A tryptophan in a loop near the N terminus is the most distinctive residue of this site on the target, an EVE domain-containing protein. Around it lie small side chains and a scatter of acidic and basic ones, mostly also in loops. The binder is a nanobody.

Target sequence: MSYWLVKSEPSVWSWDQQVAKGSKGEAWTGVRNYTARQNLVAMKKGELAFYYHSNEGKEIVGIAEIIKEAYPDPTDKTGKFVCVDIKAHKPFKTPVTLAAIKVDPKLAEMALVKQSRLSVQPVTPEEWKHICKLGGV

Starting nanobody: EVQLVESGGGLVQPGGSLRLSCAASDYTFSYYAMGWYRQAPGKGREFVAAIAKDDTTKYADSVKGRFTISRDNSKNTVYLQMNSLRAEDTAVYYCAAQYPGSGSDKYWGQGTQVTVSS

Backbone model:
């Protein structure tokens, strides 16, 4: 089982908007980075992803669940990129900020720190457990 | 690759109104979140308003109650109705388009000038 992190700006698609979609979830469209694409291709139904508010937020606010595996992204006319569907799974009790992550030695090699432009990234089991503890879940 | 063209800017007196439009060239328009940002001289670009693909809206505190964002997917256009304009609203207004999964990457228009002056 793999763990993931996905990024969205709160002004574009917030955690609260994702929660409002309920069990039907939402297609995660618009990925155009090839490494992020390959991460989407690797996702399995039922796997979990941190929901990270980028730019204005800079914090992990909850956990999403992959509910549909990779398929052609309807926003991509080239046919090269894919999307998955996600739903909100569980909110964090305490958001975990990027600032807190950057100073934590257990998270120093996390892709969120090392690959700041990557919008879909893997999270190790150790990183997952630690961040869940910080977020009260 | 979307092209965004803003229009509707101009000179207006304090307390006046303007309606900005932003036409998009891409008929995947209904998948975008659309937004308005502004940049005053010597300042950074700041968030004004956004409308998600499900029509949920968000506003900066400085414009709540005065500005209204809306969209018309049949015309591939987003609007910003600006009422009760103040001198502090003077800026170049930029339209932006973004998908949920793009992280922080946006498509930008060229901008339209709004000047609020007596």
């Amino acid at each position: 089982m793999s763990y993931w992190l996905v990024k969205s700006e709160p002004s574009v698609w917030s955690w609260d908007q994702q929660v409002a979609k309920g069990s039907k979830g939402e297609a995660w469209t618009g990925v155009r980075n090839y490494t992020a694409r390959q991460n989407l291709v690797a996702m399995k139904k039922g796997e979990l992803a941190f929901y990270y508010h980028s730019n204005e937020g800079k914090e992990i606010v909850g956990i999403a669940e992959i509910i549909k595996e990779a398929y052609p992204d309807p926003t991509d006319k080239t046919g090269k990129f894919v999307c998955v569907d996600i739903k909100a799974h569980k909110p964090f009790k305490t958001p975990v900020t990027l600032a807190a992550i950057k100073v934590d030695p257990k998270l120093a090699e996390m892709a969120l720190v090392k690959q700041s432009r990557l919008s879909v990234q893997p999270v190790t089991p150790e990183e997952w457990k630690h961040i869940c503890k910080l977020g009260g879940v | 690759e979307v092209q965004l063209v803003e229009s509707g800017g101009g000179l207006v007196q304090p307390g006046g109104s303007l309606r900005l439009s932003c036409a998009a060239s891409d008929y995947t328009f209904s998948y975008y979140a659309m937004g308005w940002y502004r940049q005053a001289p010597g300042k950074g670009r700041e968030f004004v308003a956004a409308i998600a693909k499900d029509d949920t809206t968000k506003y900066a505190d400085s414009v709540k109650g005065r500005f209204t964002i809306s969209r018309d997917n049949s015309k591939n256009t987003v609007y910003l109705q600006m009422n009760s304009l103040r001198a502090e609203d003077t800026a170049v207004y930029y339209c932006a388009a973004q998908y949920p999964g793009s992280g922080s990457d946006k498509y930008w228009g060229q901008g339209t000038q709004v000047t609020v002056s007596s």

Residues are numbered sequentially along each chain, not by an antibody convention. All structures and binding outcomes here are computed predictions, with no measured affinities behind them.

At the start, the nanobody's CDR1 lies against target P74, T75 and K77. CDR2 meets target S11, W13, Q17 and E26, while CDR3 reaches from E9 to T29 and S119. Each design is built on the current lead and compared with it.

## Design 1: Y31V

Y31V, in CDR1, is predicted to be deleterious. The tyrosine rests against target P74 and T75, whereas valine keeps no consistent contact. Aromatic rings sit well against proline, and the shorter side chain probably cannot span the gap. Y31 stays.

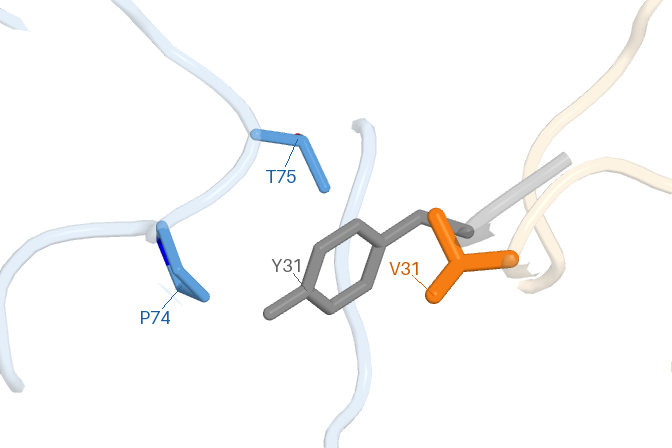
Y31V beside target P74 and T75, with the old side chain gray, the new one orange and target residues blue. Throughout, dashed lines are the polar contacts of just the one model drawn; the text counts only contacts that most of the models share.

## Design 2: G103L

Predicted affinity is lower with G103L, in CDR3. The glycine only brushes target K7, E9, S54 and S119, and with leucine the complex cannot be modelled reliably. The loop may need glycine's small size or backbone freedom beside this polar surface. The change is dropped.

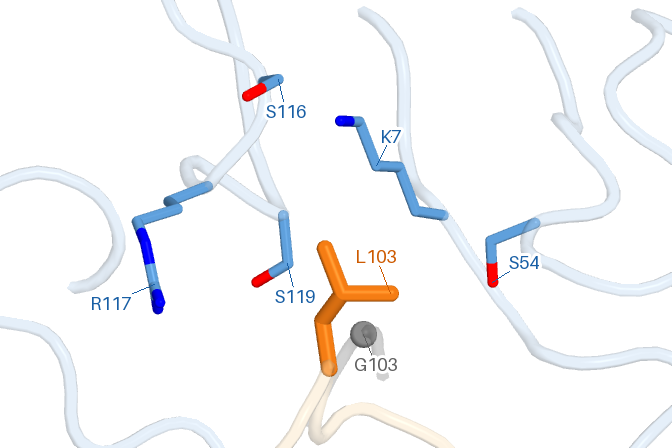
G103L with target K7, S54, S116, R117 and S119.

## Design 3: D26Q

The CDR1 change D26Q is predicted to be damaging. Binder D26 makes glancing contact with target K77, and glutamine has no lasting partner. A carboxylate can attract a lysine without a close salt bridge, which may be why the neutral amide falls short. The aspartate remains.

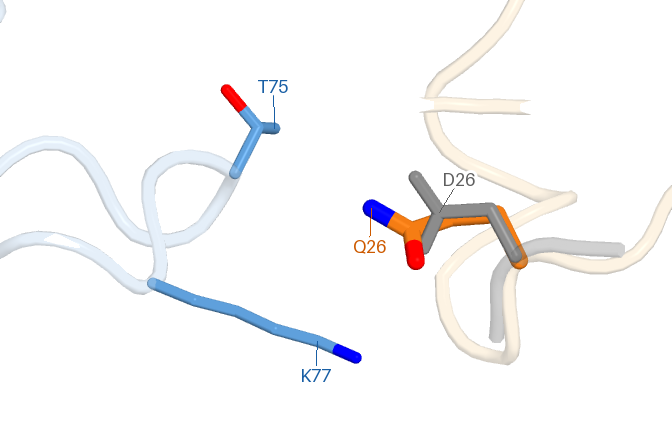
D26Q near target T75 and K77.

## Design 4: K106Y

With K106Y, in CDR3, predicted affinity is much lower. The lysine forms a salt bridge with target E9, and the tyrosine variant has no dependable binding pose. Losing the charge that pairs with E9 is a likely cause, so far the costliest change made. The starting nanobody remains the current lead.

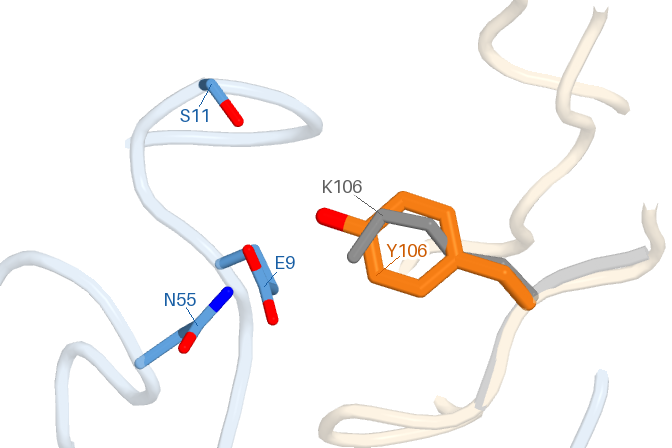
K106Y with target E9, S11 and N55.

## Design 5: T28E

T28E, back in CDR1, is predicted to be deleterious. Threonine nestles against target T75, but glutamate only grazes P74, and binder A52 also loses contact with target W13. The long, charged side chain seems a poor substitute for a compact one here, despite target K77 nearby. T28 is kept.

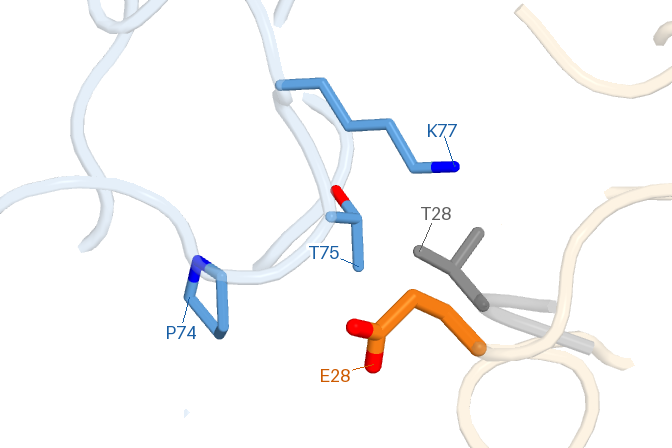
T28E beside target P74, T75 and K77.

## Design 6: P100K

P100K, in CDR3, is predicted to be beneficial. Proline touches target W13 and accepts a backbone hydrogen bond from S8. Lysine gives up that bond but lies along W13, E26 and W28, forms a salt bridge with E26 and hydrogen-bonds to the backbone of A27. The chemistry looks well matched, with a hydrocarbon stem for the tryptophans and a charged tip for the glutamate.

Elsewhere, binder Q98 gains a hydrogen bond to target E9, while binder F47, A52 and K53 lose their packing against S11, W13 and E26, respectively. This design becomes the current lead.

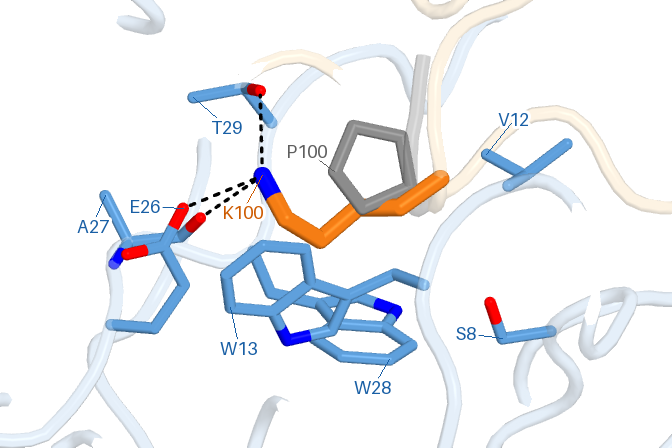
P100K among target S8, V12, W13, E26, A27, W28 and T29.

## Design 7: Y27W+K106N

Together, Y27W in CDR1 and K106N in CDR3 are predicted to be strongly damaging. In the current lead, Y27 leans on target K77 and K106 pairs with target E9; after the changes, no reliable pose emerges. The blame cannot be divided, although the result fits design 4, which also removes the charge at 106. Neither change is retained.

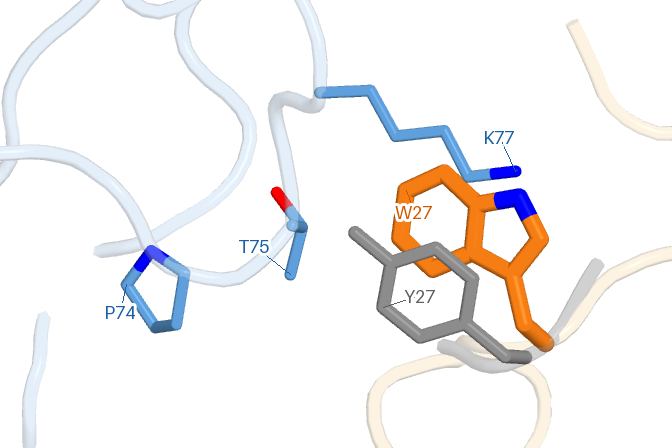
Y27W near target P74, T75 and K77.

## Design 8: A33L

Predicted affinity falls sharply with A33L, in CDR1. Both side chains contact target V12, but with leucine, binder K53 and D54 come away from target W13, and D54 loses its hydrogen bond to Q17. The extra bulk plausibly props the surfaces apart at the expense of CDR2. Alanine stays.

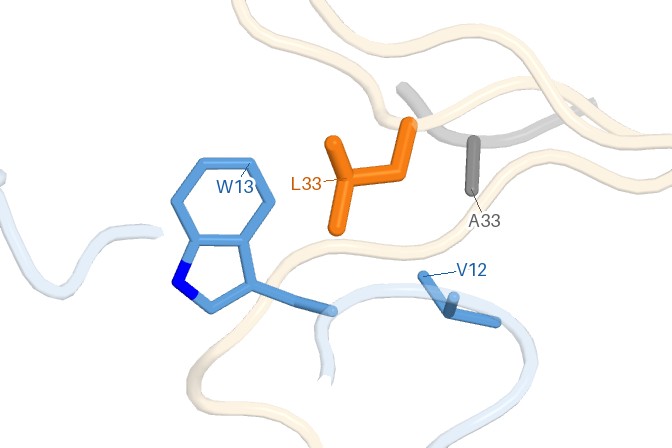
A33L beside target V12 and W13.

## Design 9: K53T+S104T

K53T in CDR2, combined with S104T in CDR3, is predicted to be advantageous. Binder K53 contacts target W13 and forms a salt bridge with E26, while threonine only skims both. At 104, serine's faint contact with target E9 becomes proper packing with threonine.

Binder T56 now settles against target Q17 and binder K58 against S11, though K100 loses its hydrogen bond to A27. Since K100 already pairs with E26, another lysine there may be dispensable, but this design alone cannot assign the credit. Both changes enter the current lead.

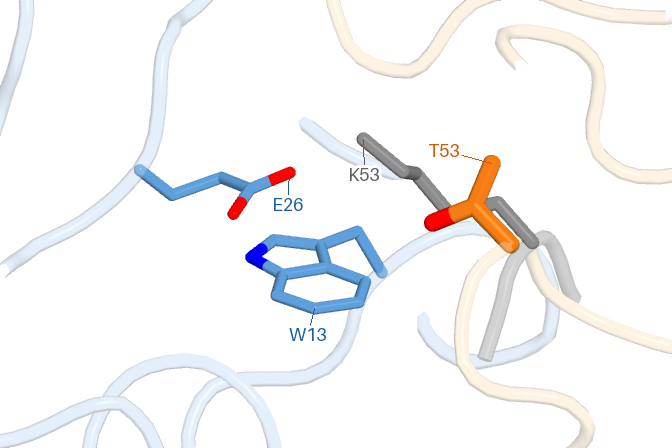
K53T next to target W13 and E26.

## Design 10: Q98E

The CDR3 change Q98E is predicted to be highly deleterious. Glutamine hydrogen-bonds to target E9 and touches V12. Glutamate keeps the V12 contact but puts a negative charge beside E9. With the shape almost unchanged, the likely cause is the swap of a hydrogen-bond donor for a repelling charge. Q98 is preserved.

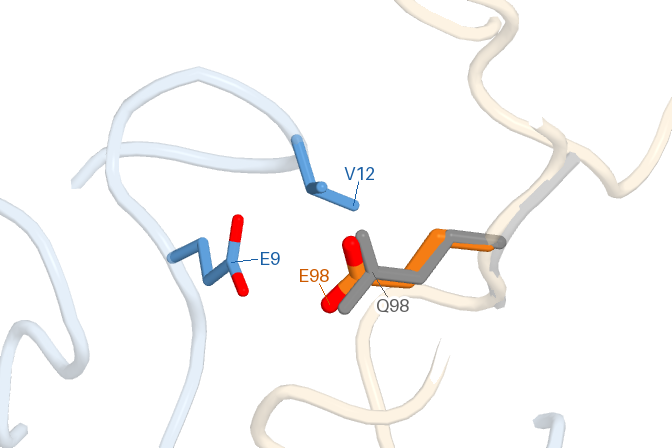
Q98E with target E9 and V12.

## Design 11: D54N

For D54N, in CDR2, predicted affinity is far lower. Aspartate and asparagine both lie against target W13 and hydrogen-bond to Q17, so the contacts do not explain the drop. The negative charge may matter in a way they do not show. The current lead keeps D54.

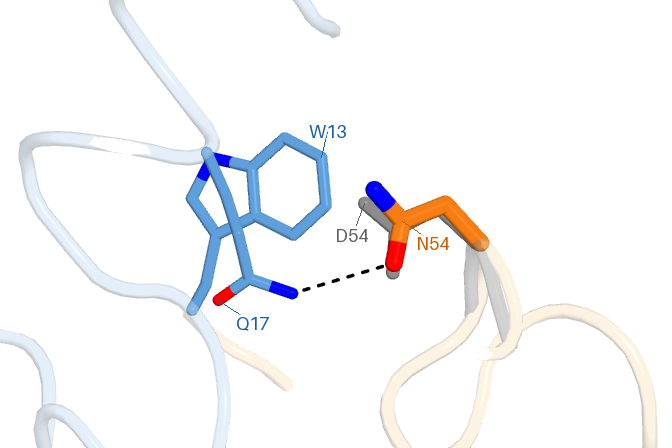
D54N beside target W13 and Q17.

## Design 12: A52S

A52S, also in CDR2, is predicted to be beneficial. Alanine sits at the edge of contact with target V12 and Q17. Serine hydrogen-bonds to the V12 backbone and to Q17, so its hydroxyl appears to satisfy nearby polar groups while adding little bulk. The change is carried forward.

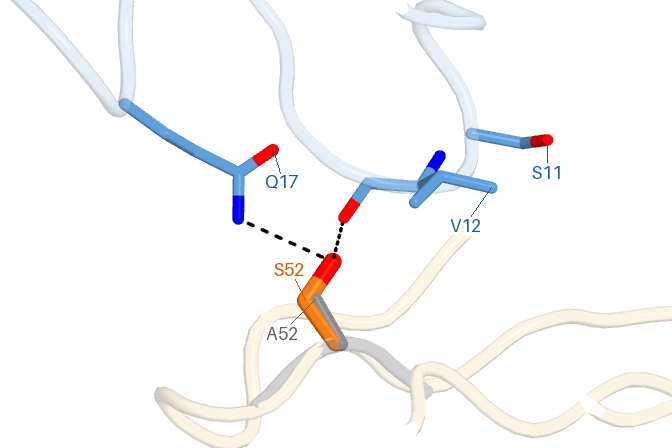
A52S with target S11, V12 and Q17.

## Design 13: Y27H+T28W

Predicted affinity is much lower with the CDR1 pair Y27H+T28W. Histidine loses the tyrosine's contact with target K77 and finds no stable replacement. Tryptophan covers target P74 as well as the T75 that threonine touches. The broader contact evidently does not rescue the pair, though either change could be responsible. Both are discarded.

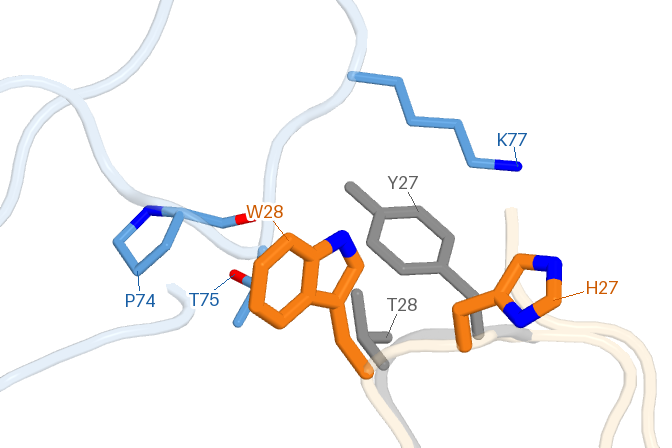
T28W and Y27H near target P74, T75 and K77.

## Design 14: T53K

Restoring the CDR2 lysine with T53K is predicted to be severely damaging. Where threonine has only marginal contacts, lysine regains target W13 and the E26 salt bridge, and binder K100 recovers its bond to A27. However, K53 also comes close to the like charge of target K21. Binder F47 and A50 lose target S11, and S52 loses its bond to the V12 backbone.

Repulsion and a shifted CDR2 probably outweigh the salt bridge. This single change supports T53 in the present background, leaving the contribution of T104 unknown. Threonine stays.

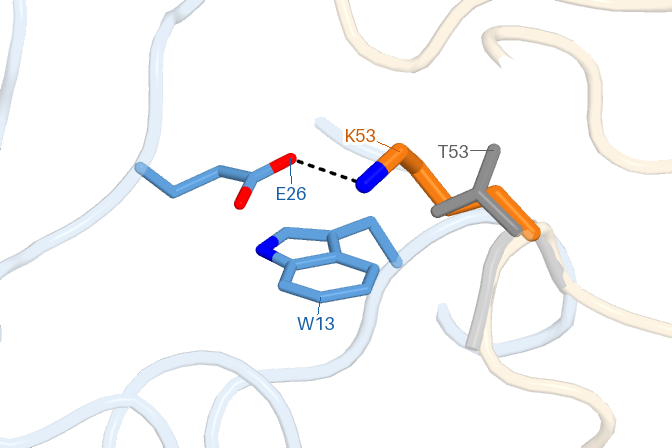
T53K next to target W13 and E26.

## Design 15: G103F

G103F, in CDR3, is predicted to be deleterious. Unlike the glycine, which hardly engages the target, phenylalanine presses against K7, S54, R117 and S119. Meanwhile binder F47 and A50 lose target S11, and binder T56 loses a hydrogen bond to Q17. As with leucine, a large side chain here seems to unsettle the overall fit. Glycine is retained.

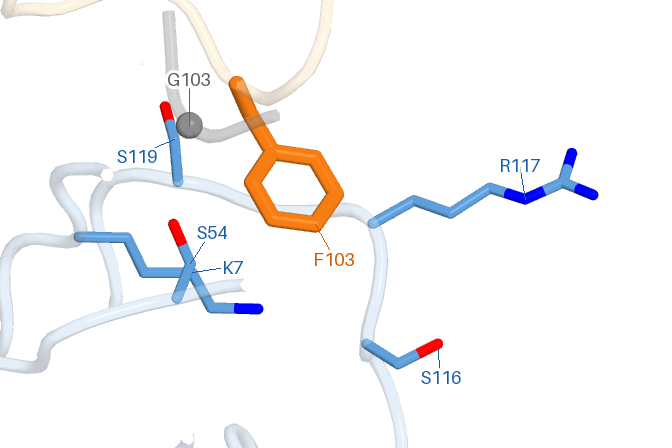
G103F with target K7, S54, S116, R117 and S119.

## The final nanobody

The best overall is design 12, carrying A52S+K53T+P100K+S104T. Its predicted affinity is far higher than that of the start, and its interface is modelled with confidence.

Final sequence: EVQLVESGGGLVQPGGSLRLSCAASDYTFSYYAMGWYRQAPGKGREFVAAISTDDTTKYADSVKGRFTISRDNSKNTVYLQMNSLRAEDTAVYYCAAQYKGSGTDKYWGQGTQVTVSS

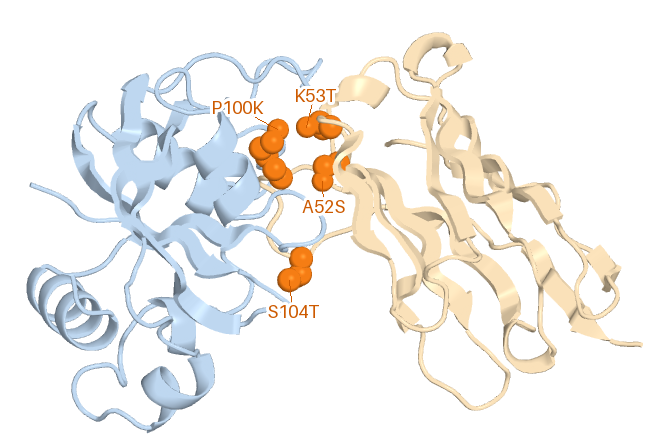
The final complex, with the target pale blue, the binder pale orange and side chains that differ from the start as orange spheres.

## What this target wants

The predictions favor complementary partners for the target's glutamates. Binder K100 pairs with E26 while lying along W13 and W28, and E9 takes a lysine at 106 and a neutral hydrogen-bond donor, glutamine, at 98. Around target V12, W13 and Q17, they favor compact residues: alanine at 33, serine at 52, threonine at 53 and aspartate at 54.

At target P74, T75 and K77, the preferred CDR1 keeps D26, Y27, T28 and Y31. Binder F47, A50, T56, K58, Y99 and G101 complete the modelled interface, but their preferences are untested.

The predictions argue against bulk at 33 or 103, an acid at 98 or 28, a lysine at 53 in the final background, and removing the charge at 26, 54 or 106. A new local contact tends not to pay when it disturbs the fit along target S11 to Q17, unless, as with K100, the gain appears large enough to compensate.